# A minibinder against a Streptomycetaceae Mce-related protein

The binder covered a mixed surface on its target, a cell entry (Mce) related family protein from Streptomycetaceae. The site ran from an N-terminal helix, across strands and neighbouring loops, to a helix bearing aromatic and basic side chains.

Target sequence: MNANPFNLRVIEEFRANGGAVGGEFAGTPLLLLTTRGARSGELRTTPLVYLPDADGRPHVFALNGGAPVAPAWYHNLRAHPESLRVELGGDAFPARAVEVTDPAEYEELWRRQTAAEPKFAAFRERAGRAIPVVRLERRG

Starting binder, 71 residues: MSEKKEKIFEALMKLEAKKLGLTVKDLIITGFDSINENNEFGKQIKEVEEKDDYSDEEFEKLMKELEELLK

Co-folded model of the target and the binder:
Amino acid sequence: MNANPFNLRVIEEFRANGGAVGGEFAGTPLLLLTTRGARSGELRTTPLVYLPDADGRPHVFALNGGAPVAPAWYHNLRAHPESLRVELGGDAFPARAVEVTDPAEYEELWRRQTAAEPKFAAFRERAGRAIPVVRLERRG
Amino acid sequence: MSEKKEKIFEALMKLEAKKLGLTVKDLIITGFDSINENNEFGKQIKEVEEKDDYSDEEFEKLMKELEELLK
Repeated sequence: MNANPFNLRVIEEFRANGGAVGGEFAGTPLLLLTTRGARSGELRTTPLVYLPDADGRPHVFALNGGAPVAPAWYHNLRAHPESLRVELGGDAFPARAVEVTDPAEYEELWRRQTAAEPKFAAFRERAGRAIPVVRLERRG
Repeated sequence: MSEKKEKIFEALMKLEAKKLGLTVKDLIITGFDSINENNEFGKQIKEVEEKDDYSDEEFEKLMKELEELLK
């Protein structure tokens, strides 16, 4: 269950405007990630900033605001990897998750994300844990 | 979700952002949901989600406390 009213308003605007969200989100690359709850089985949709690679594949960071534990969407993704959906721009597709484990690729993605969103360095340090970086690929 | 629960949730989210030196946008773009049983914010959110209803007295008292912390 996703009861966050701020998330719900962002999701509505995203869907109404082909992936564009205005105001303080203007220029922020956002996608919507839908996961199946690990225990509930209910679908949850979470807006996230993403970083595309050279082939256009989006990457998301399991930061949880810099909290010391990973966000629910990451746990849900691990529990039900077959139920992932991504909305990006005006497109919606089933997805597969690939965790980035190569150290050089992982650090390069972090360097690029921090260059785009400088606060990500502070989020990473506050979390005090290894932060999963997940590439989301179109499935099928 | 009831209007009372939405208002409490919004205040708790703003307070958590303030405690972290962040904005609510910062929490949204990083997928913040704090599902940690040892995390006070996560416990508070779970309590709100599981509560059947808030009396007007409970709601007014809680919102007064949260609004003072947000000042």

All structures and all shifts in binding described here came from computation, not measurement. Each step mutated the working design, meaning the best binder so far, and was ranked against it.

## 1. F32->T

The binder loop mutation F32->T ranked lower. Phenylalanine had packed against target N64 and G65, whereas threonine packed against N64 and hydrogen-bonded to the G65 backbone. Next door, binder D33 lost its hold on target N64 and P71, suggesting that the smaller residue unsettled the loop.

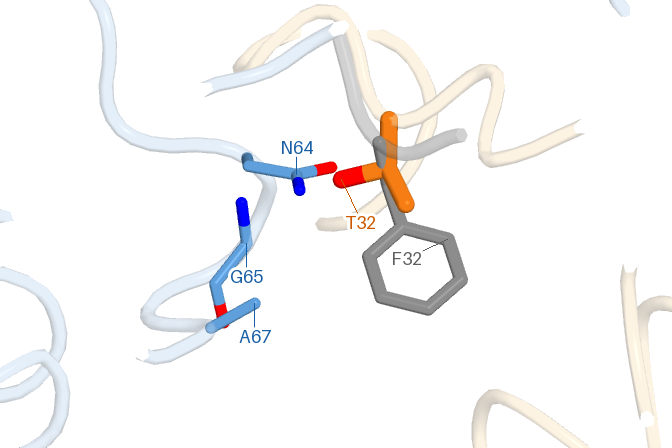
F32->T near target N64, G65 and A67, with the old side chain gray, the new one orange and target residues blue. Throughout, dashed lines are the polar contacts of just the one model drawn; the text goes by what most predictions agree on, which may be fewer bonds.

## 2. F32->V

At the same position, F32->V also ranked lower. Valine reached target N64 but not G65, and binder D33 again slipped off target P71. A short, branched side chain seemed a poor substitute for the ring.

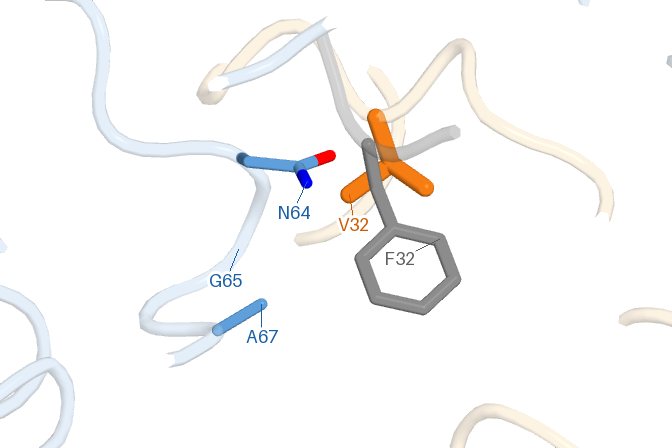
F32->V beside target N64, G65 and A67.

## 3. T30->Q

T30->Q, in the binder's second helix, ranked about level and was not kept. Like threonine, glutamine touched target L63 and F123 and hydrogen-bonded to the G65 backbone. It gave up target F120 and a backbone bond with N64, losses that new packing against G65 may have offset.

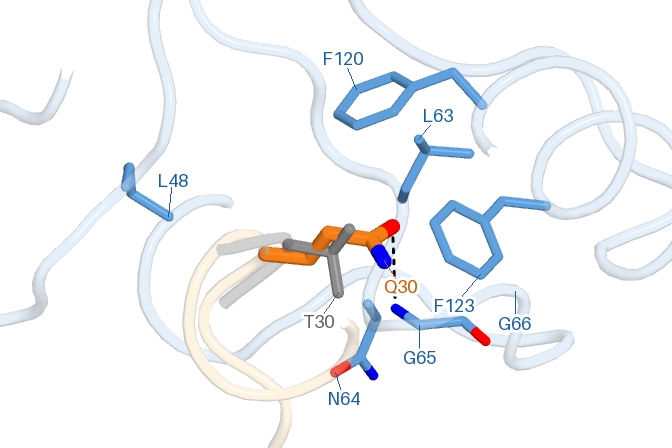
T30->Q among target L63, N64, G65, F120 and F123.

## 4. I28->Y and T30->P

Together, I28->Y and T30->P in the second helix ranked far lower. Binder I28 had rested against target F6 and F25, and binder T30 had shared a backbone hydrogen bond with target N64. The mutant could not be placed reliably. Proline may have disrupted the helix, or tyrosine crowded the site, but their effects were not separated.

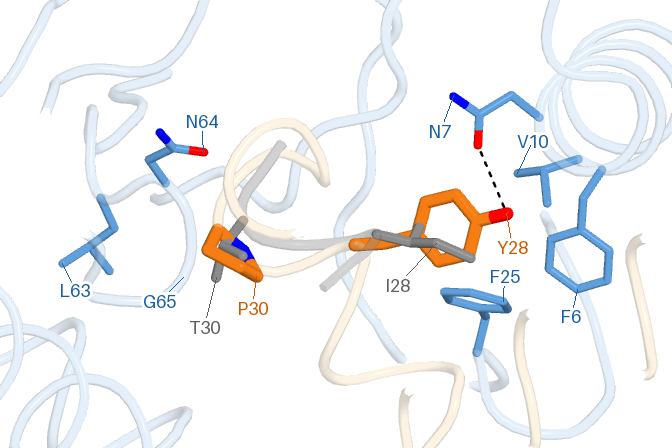
I28->Y and T30->P with target F6, F25, L63 and N64.

## 5. D33->L

With D33->L in the binder loop, the design ranked lower. Aspartate had packed against target P71 and A72 and formed hydrogen bonds with N64 and A72. Leucine touched only target N4. Its side chain cannot hydrogen-bond, which probably cost the loop a polar anchor.

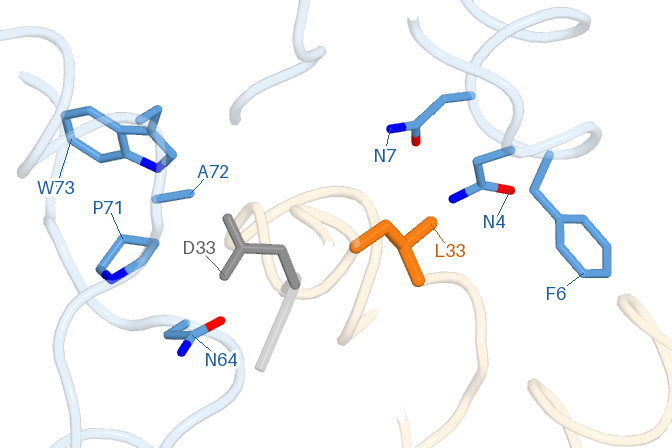
D33->L with target N4, N64, P71 and A72.

## 6. T30->P and F32->V

Pairing T30->P with F32->V sent the design far lower in rank. The original helix and loop residues had covered target L63 through G65, and no trustworthy bound arrangement emerged without them. Valine alone had been less damaging, so proline, which lacks a backbone amide hydrogen, probably added to the harm.

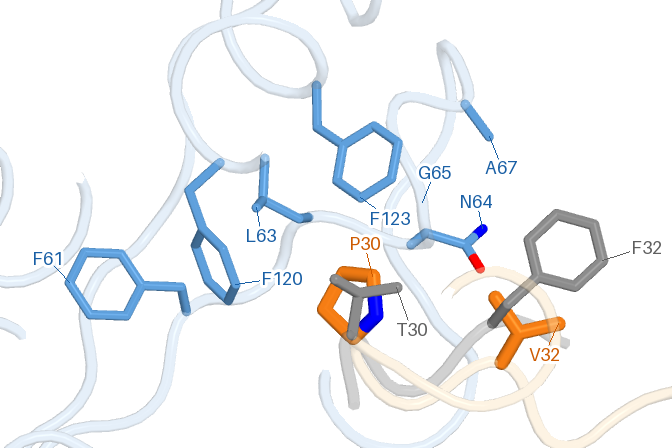
T30->P and F32->V near target L63, N64, G65 and F123.

## 7. L22->W

L22->W, in the loop between the binder's first two helices, ranked higher and entered the working design. Leucine had touched only target F123. Tryptophan spread across target K119, A122, F123 and R126 and hydrogen-bonded to the G65 backbone. Its broad ring and NH donor apparently suited a spot where aromatic and long basic side chains lay near accessible backbone.

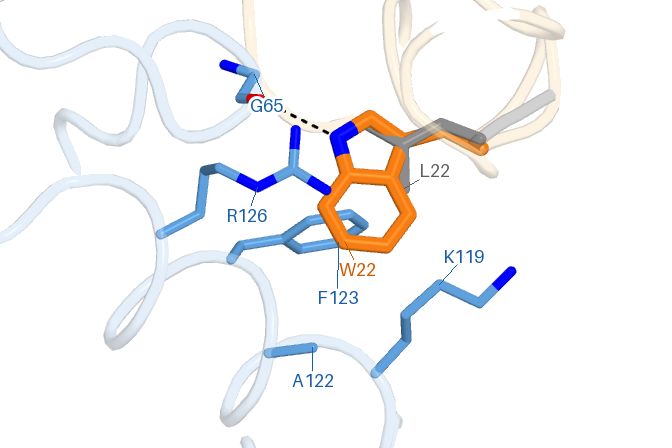
L22->W against target G65, K119, A122, F123 and R126.

## 8. K25->M and T30->I

The second-helix pair K25->M and T30->I ranked far lower. Binder K25 had hydrogen-bonded to target T28 and the E24 backbone, and binder T30 to the backbone of target G65. Both replacements removed polar groups, but the mutant's placement was too uncertain to read, and neither could be blamed individually.

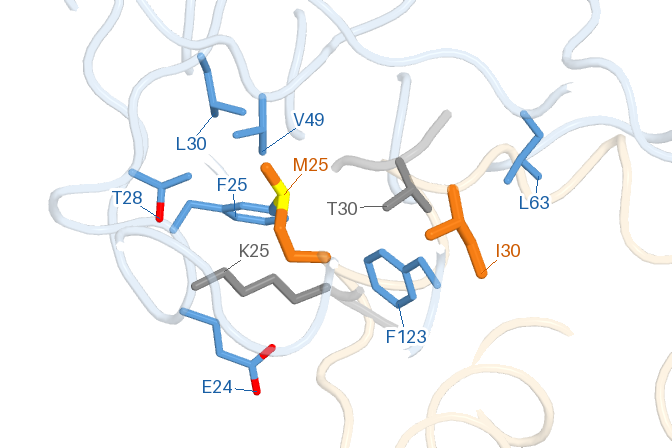
K25->M and T30->I with target E24, F25, T28, L63 and F123.

## 9. F32->M

The loop variant F32->M ranked lower. Methionine preserved the packing against target N64 and G65, and binder D33 and S34 even gained hydrogen bonds. The contacts did not explain the drop, although a preference for a rigid ring would fit this result and the earlier ones.

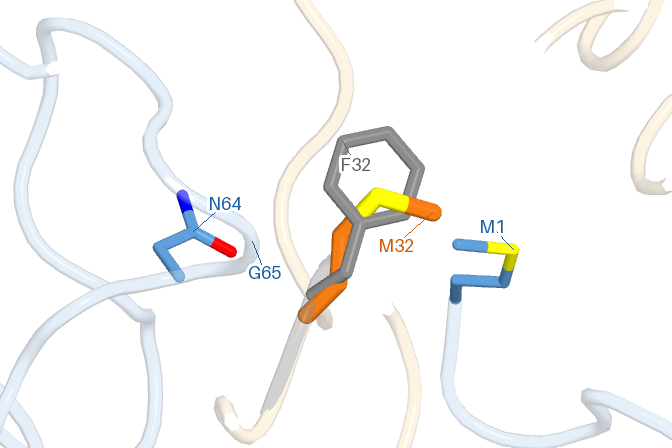
F32->M near target M1, N64 and G65.

## 10. I29->L

I29->L in the second helix ranked lower. Leucine retained the packing against target F25 and V49 and the backbone bond with V49. Binder K25, however, lost its hydrogen bond to target T28, so the altered branching may have acted indirectly.

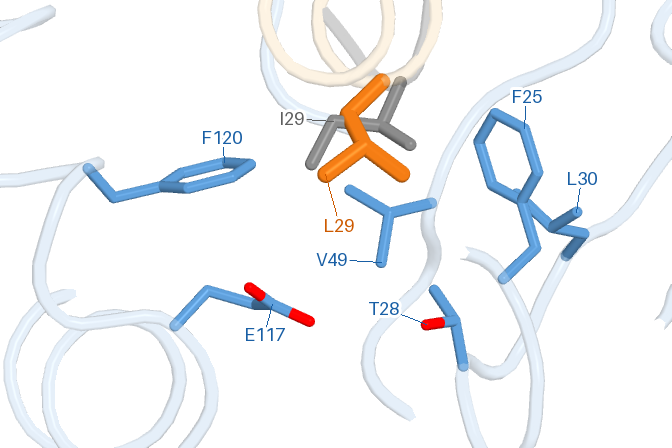
I29->L beside target F25, T28 and V49.

## 11. F9->R

In the binder's first helix, F9->R lowered the ranking. Packing against target N4 and P5 gave way to a hydrogen bond with the A3 backbone. Other contacts appeared elsewhere, while binder L20 lost its bond to target R126. A nonpolar ring probably matched the target's proline better than a charged group did.

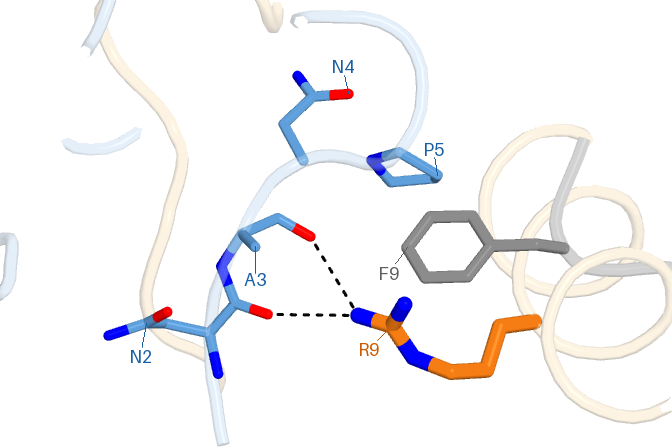
F9->R alongside target A3, N4 and P5.

## 12. M13->I

M13->I, also in the first helix, ranked higher and was carried forward. Methionine had contacted target F6, and isoleucine added target M1 and N4. Binder E6 also gained packing against target P5 and a salt bridge with R9. The compact, branched side chain may have seated the helix better against the target's N-terminus.

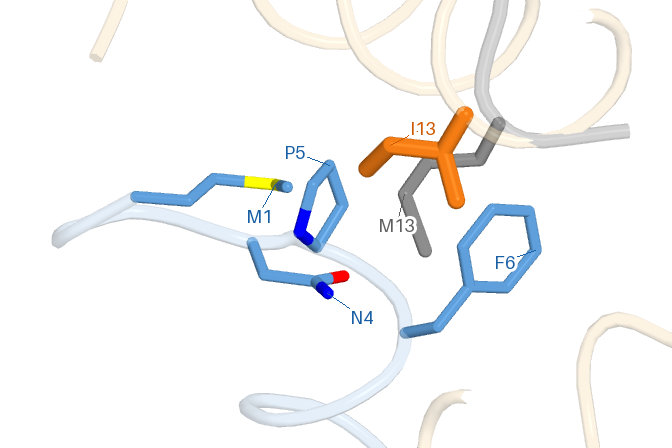
M13->I with target M1, N4, P5 and F6.

## 13. I28->L

The design carrying I28->L in its second helix ranked far lower. In the working design, isoleucine lay among target F6, V10, F25 and P47. Leucine kept both aromatic partners and reached target N7, but lost V10 and P47. Because the two residues are isomers, the large penalty pointed to a need for a particular shape.

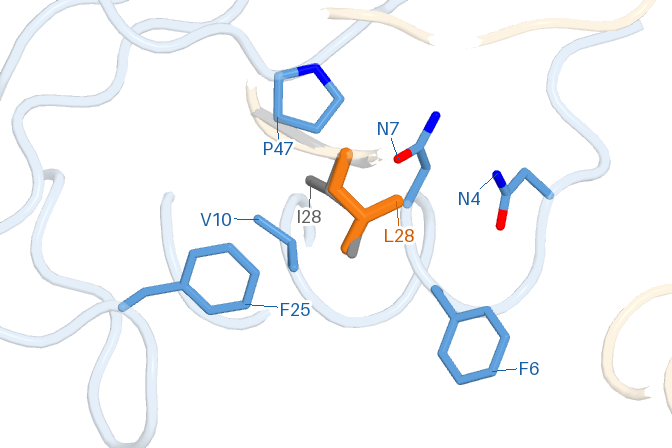
I28->L among target F6, N7, V10, F25 and P47.

## 14. D52->E

D52->E left the ranking essentially unchanged and was not adopted. Neither residue at this binder loop position made lasting contact with the target, and the charge stayed the same.

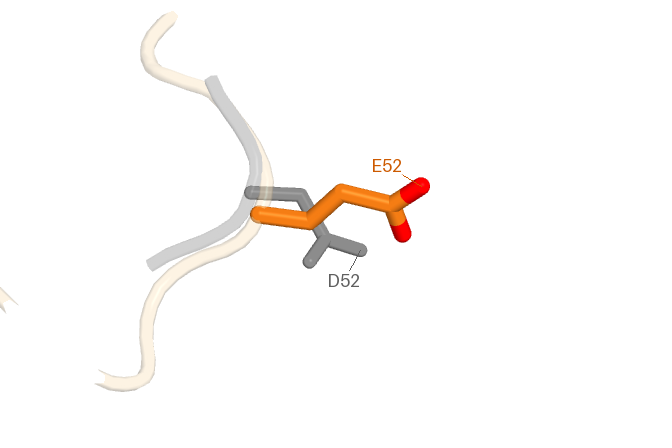
D52->E, with no target residue near enough to show.

## 15. V24->K and F32->S

Combining V24->K in the second helix with F32->S in the following loop ranked far lower. Valine had leaned on target F6, and phenylalanine on target N64 and G65. No dependable model of the new complex emerged. A charge beside an aromatic patch, the missing ring, or both could have been responsible.

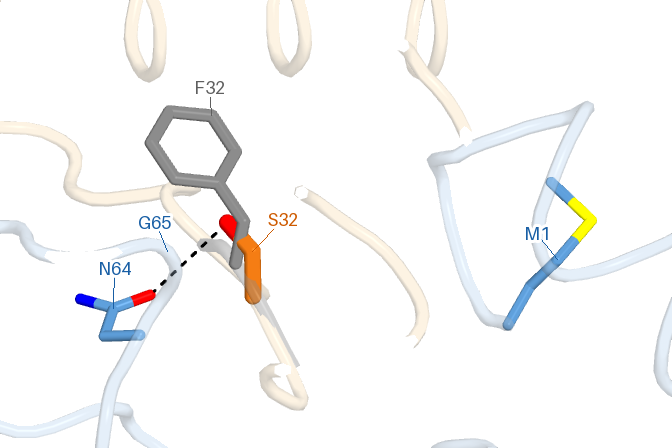
F32->S near target M1, N64 and G65.

## 16. G31->A and D33->L

The loop mutations G31->A and D33->L together ranked far lower. Glycine and alanine both merely grazed the target around T46, L48 and W73. Leucine again traded target N64, P71 and A72 for N4, and binder I28 lost target V10. The drop exceeded that of D33->L alone, hinting that the loop needed glycine's small size or flexibility, though the working design had changed in between.

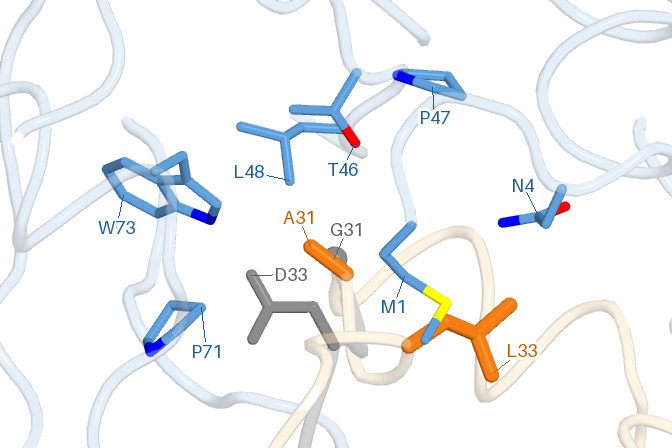
G31->A and D33->L with target N4, T46, L48, P71 and W73.

## 17. I29->E and E40->I

I29->E in the second helix and E40->I in a loop jointly ranked higher, and both were kept. Glutamate preserved the backbone bond with target V49 but lost the packing against F25 and V49. It sat near the like-charged target E117, as did binder D26, and binder K25 lost its bond to target E24. Binder position 40 had no persistent target contact before or after. These contacts did not account for the gain, and neither mutation was tried alone.

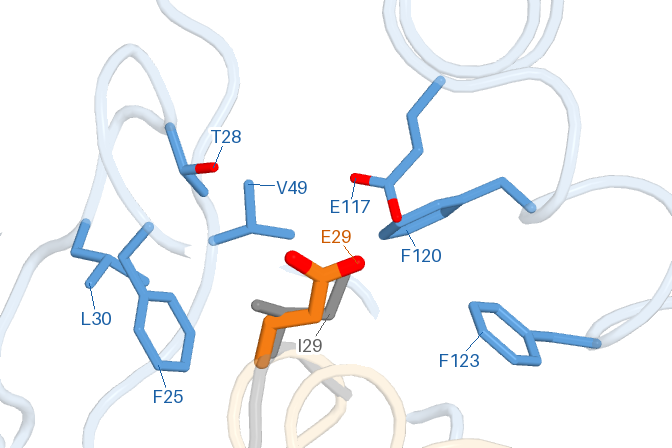
I29->E near target F25, V49 and E117.

## 18. E6->K

Reversing a first-helix charge with E6->K ranked far lower. Glutamate had packed against target P5, which lysine scarcely reached. Binder W22, F32 and D33 also lost some packing, although binder T30 gained target F120. Repulsion from target R9 was a plausible cause, but the salt bridge seen in step 12 was no longer evident in the working design.

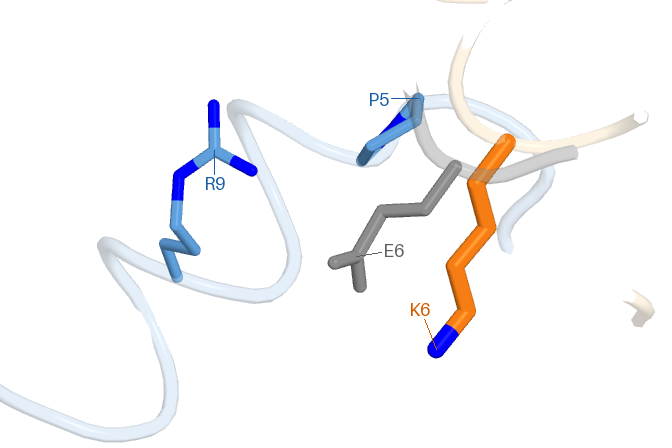
E6->K beside target P5 and R9.

## The resulting design and the target's preferences

The best design came from step 17 and ranked far higher than the start, with a confidently predicted interface. It carried L22->W, M13->I, I29->E and E40->I.

Final sequence: MSEKKEKIFEALIKLEAKKLGWTVKDLIETGFDSINENNIFGKQIKEVEEKDDYSDEEFEKLMKELEELLK

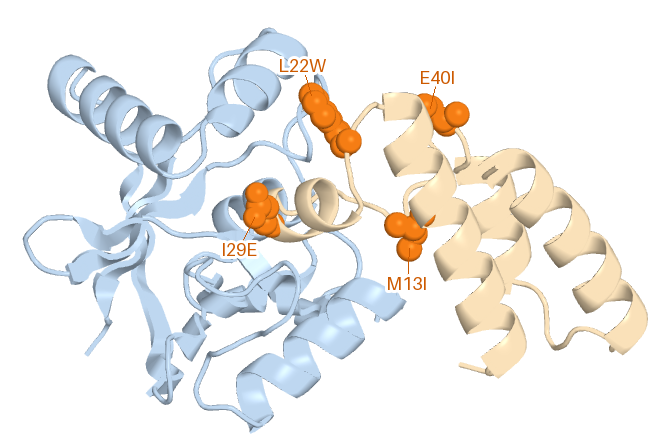
The final complex, with the target pale blue, the binder pale orange and side chains that differ from the start as orange spheres.

Around target P5 and F6, the predictions favored closely fitting nonpolar side chains: phenylalanine at binder position 9 and isoleucine at 13 and especially 28. Acidic residues bordered this patch, with binder E6 preferred over lysine and binder E10, never varied, pairing with target R9. Against the target helix spanning K119 to R126, the predictions favored a large aromatic residue, tryptophan, at binder position 22.

Along the target loops holding N64 and A72, they favored the ring of binder F32 and the hydrogen bonds of binder D33. Binder position 30 accepted polar threonine or glutamine. Binder position 29 bonded to target V49 through its backbone, and glutamate there was supported only together with E40->I.

The predictions argued against leucine at binder positions 28, 29 and 33, positive charge at 6 and 9, and threonine, valine or methionine at 32. Proline or isoleucine at binder position 30, lysine at 24, methionine at 25, alanine at 31 and serine at 32 appeared only in pairs that ranked far lower, so their individual costs remained uncertain.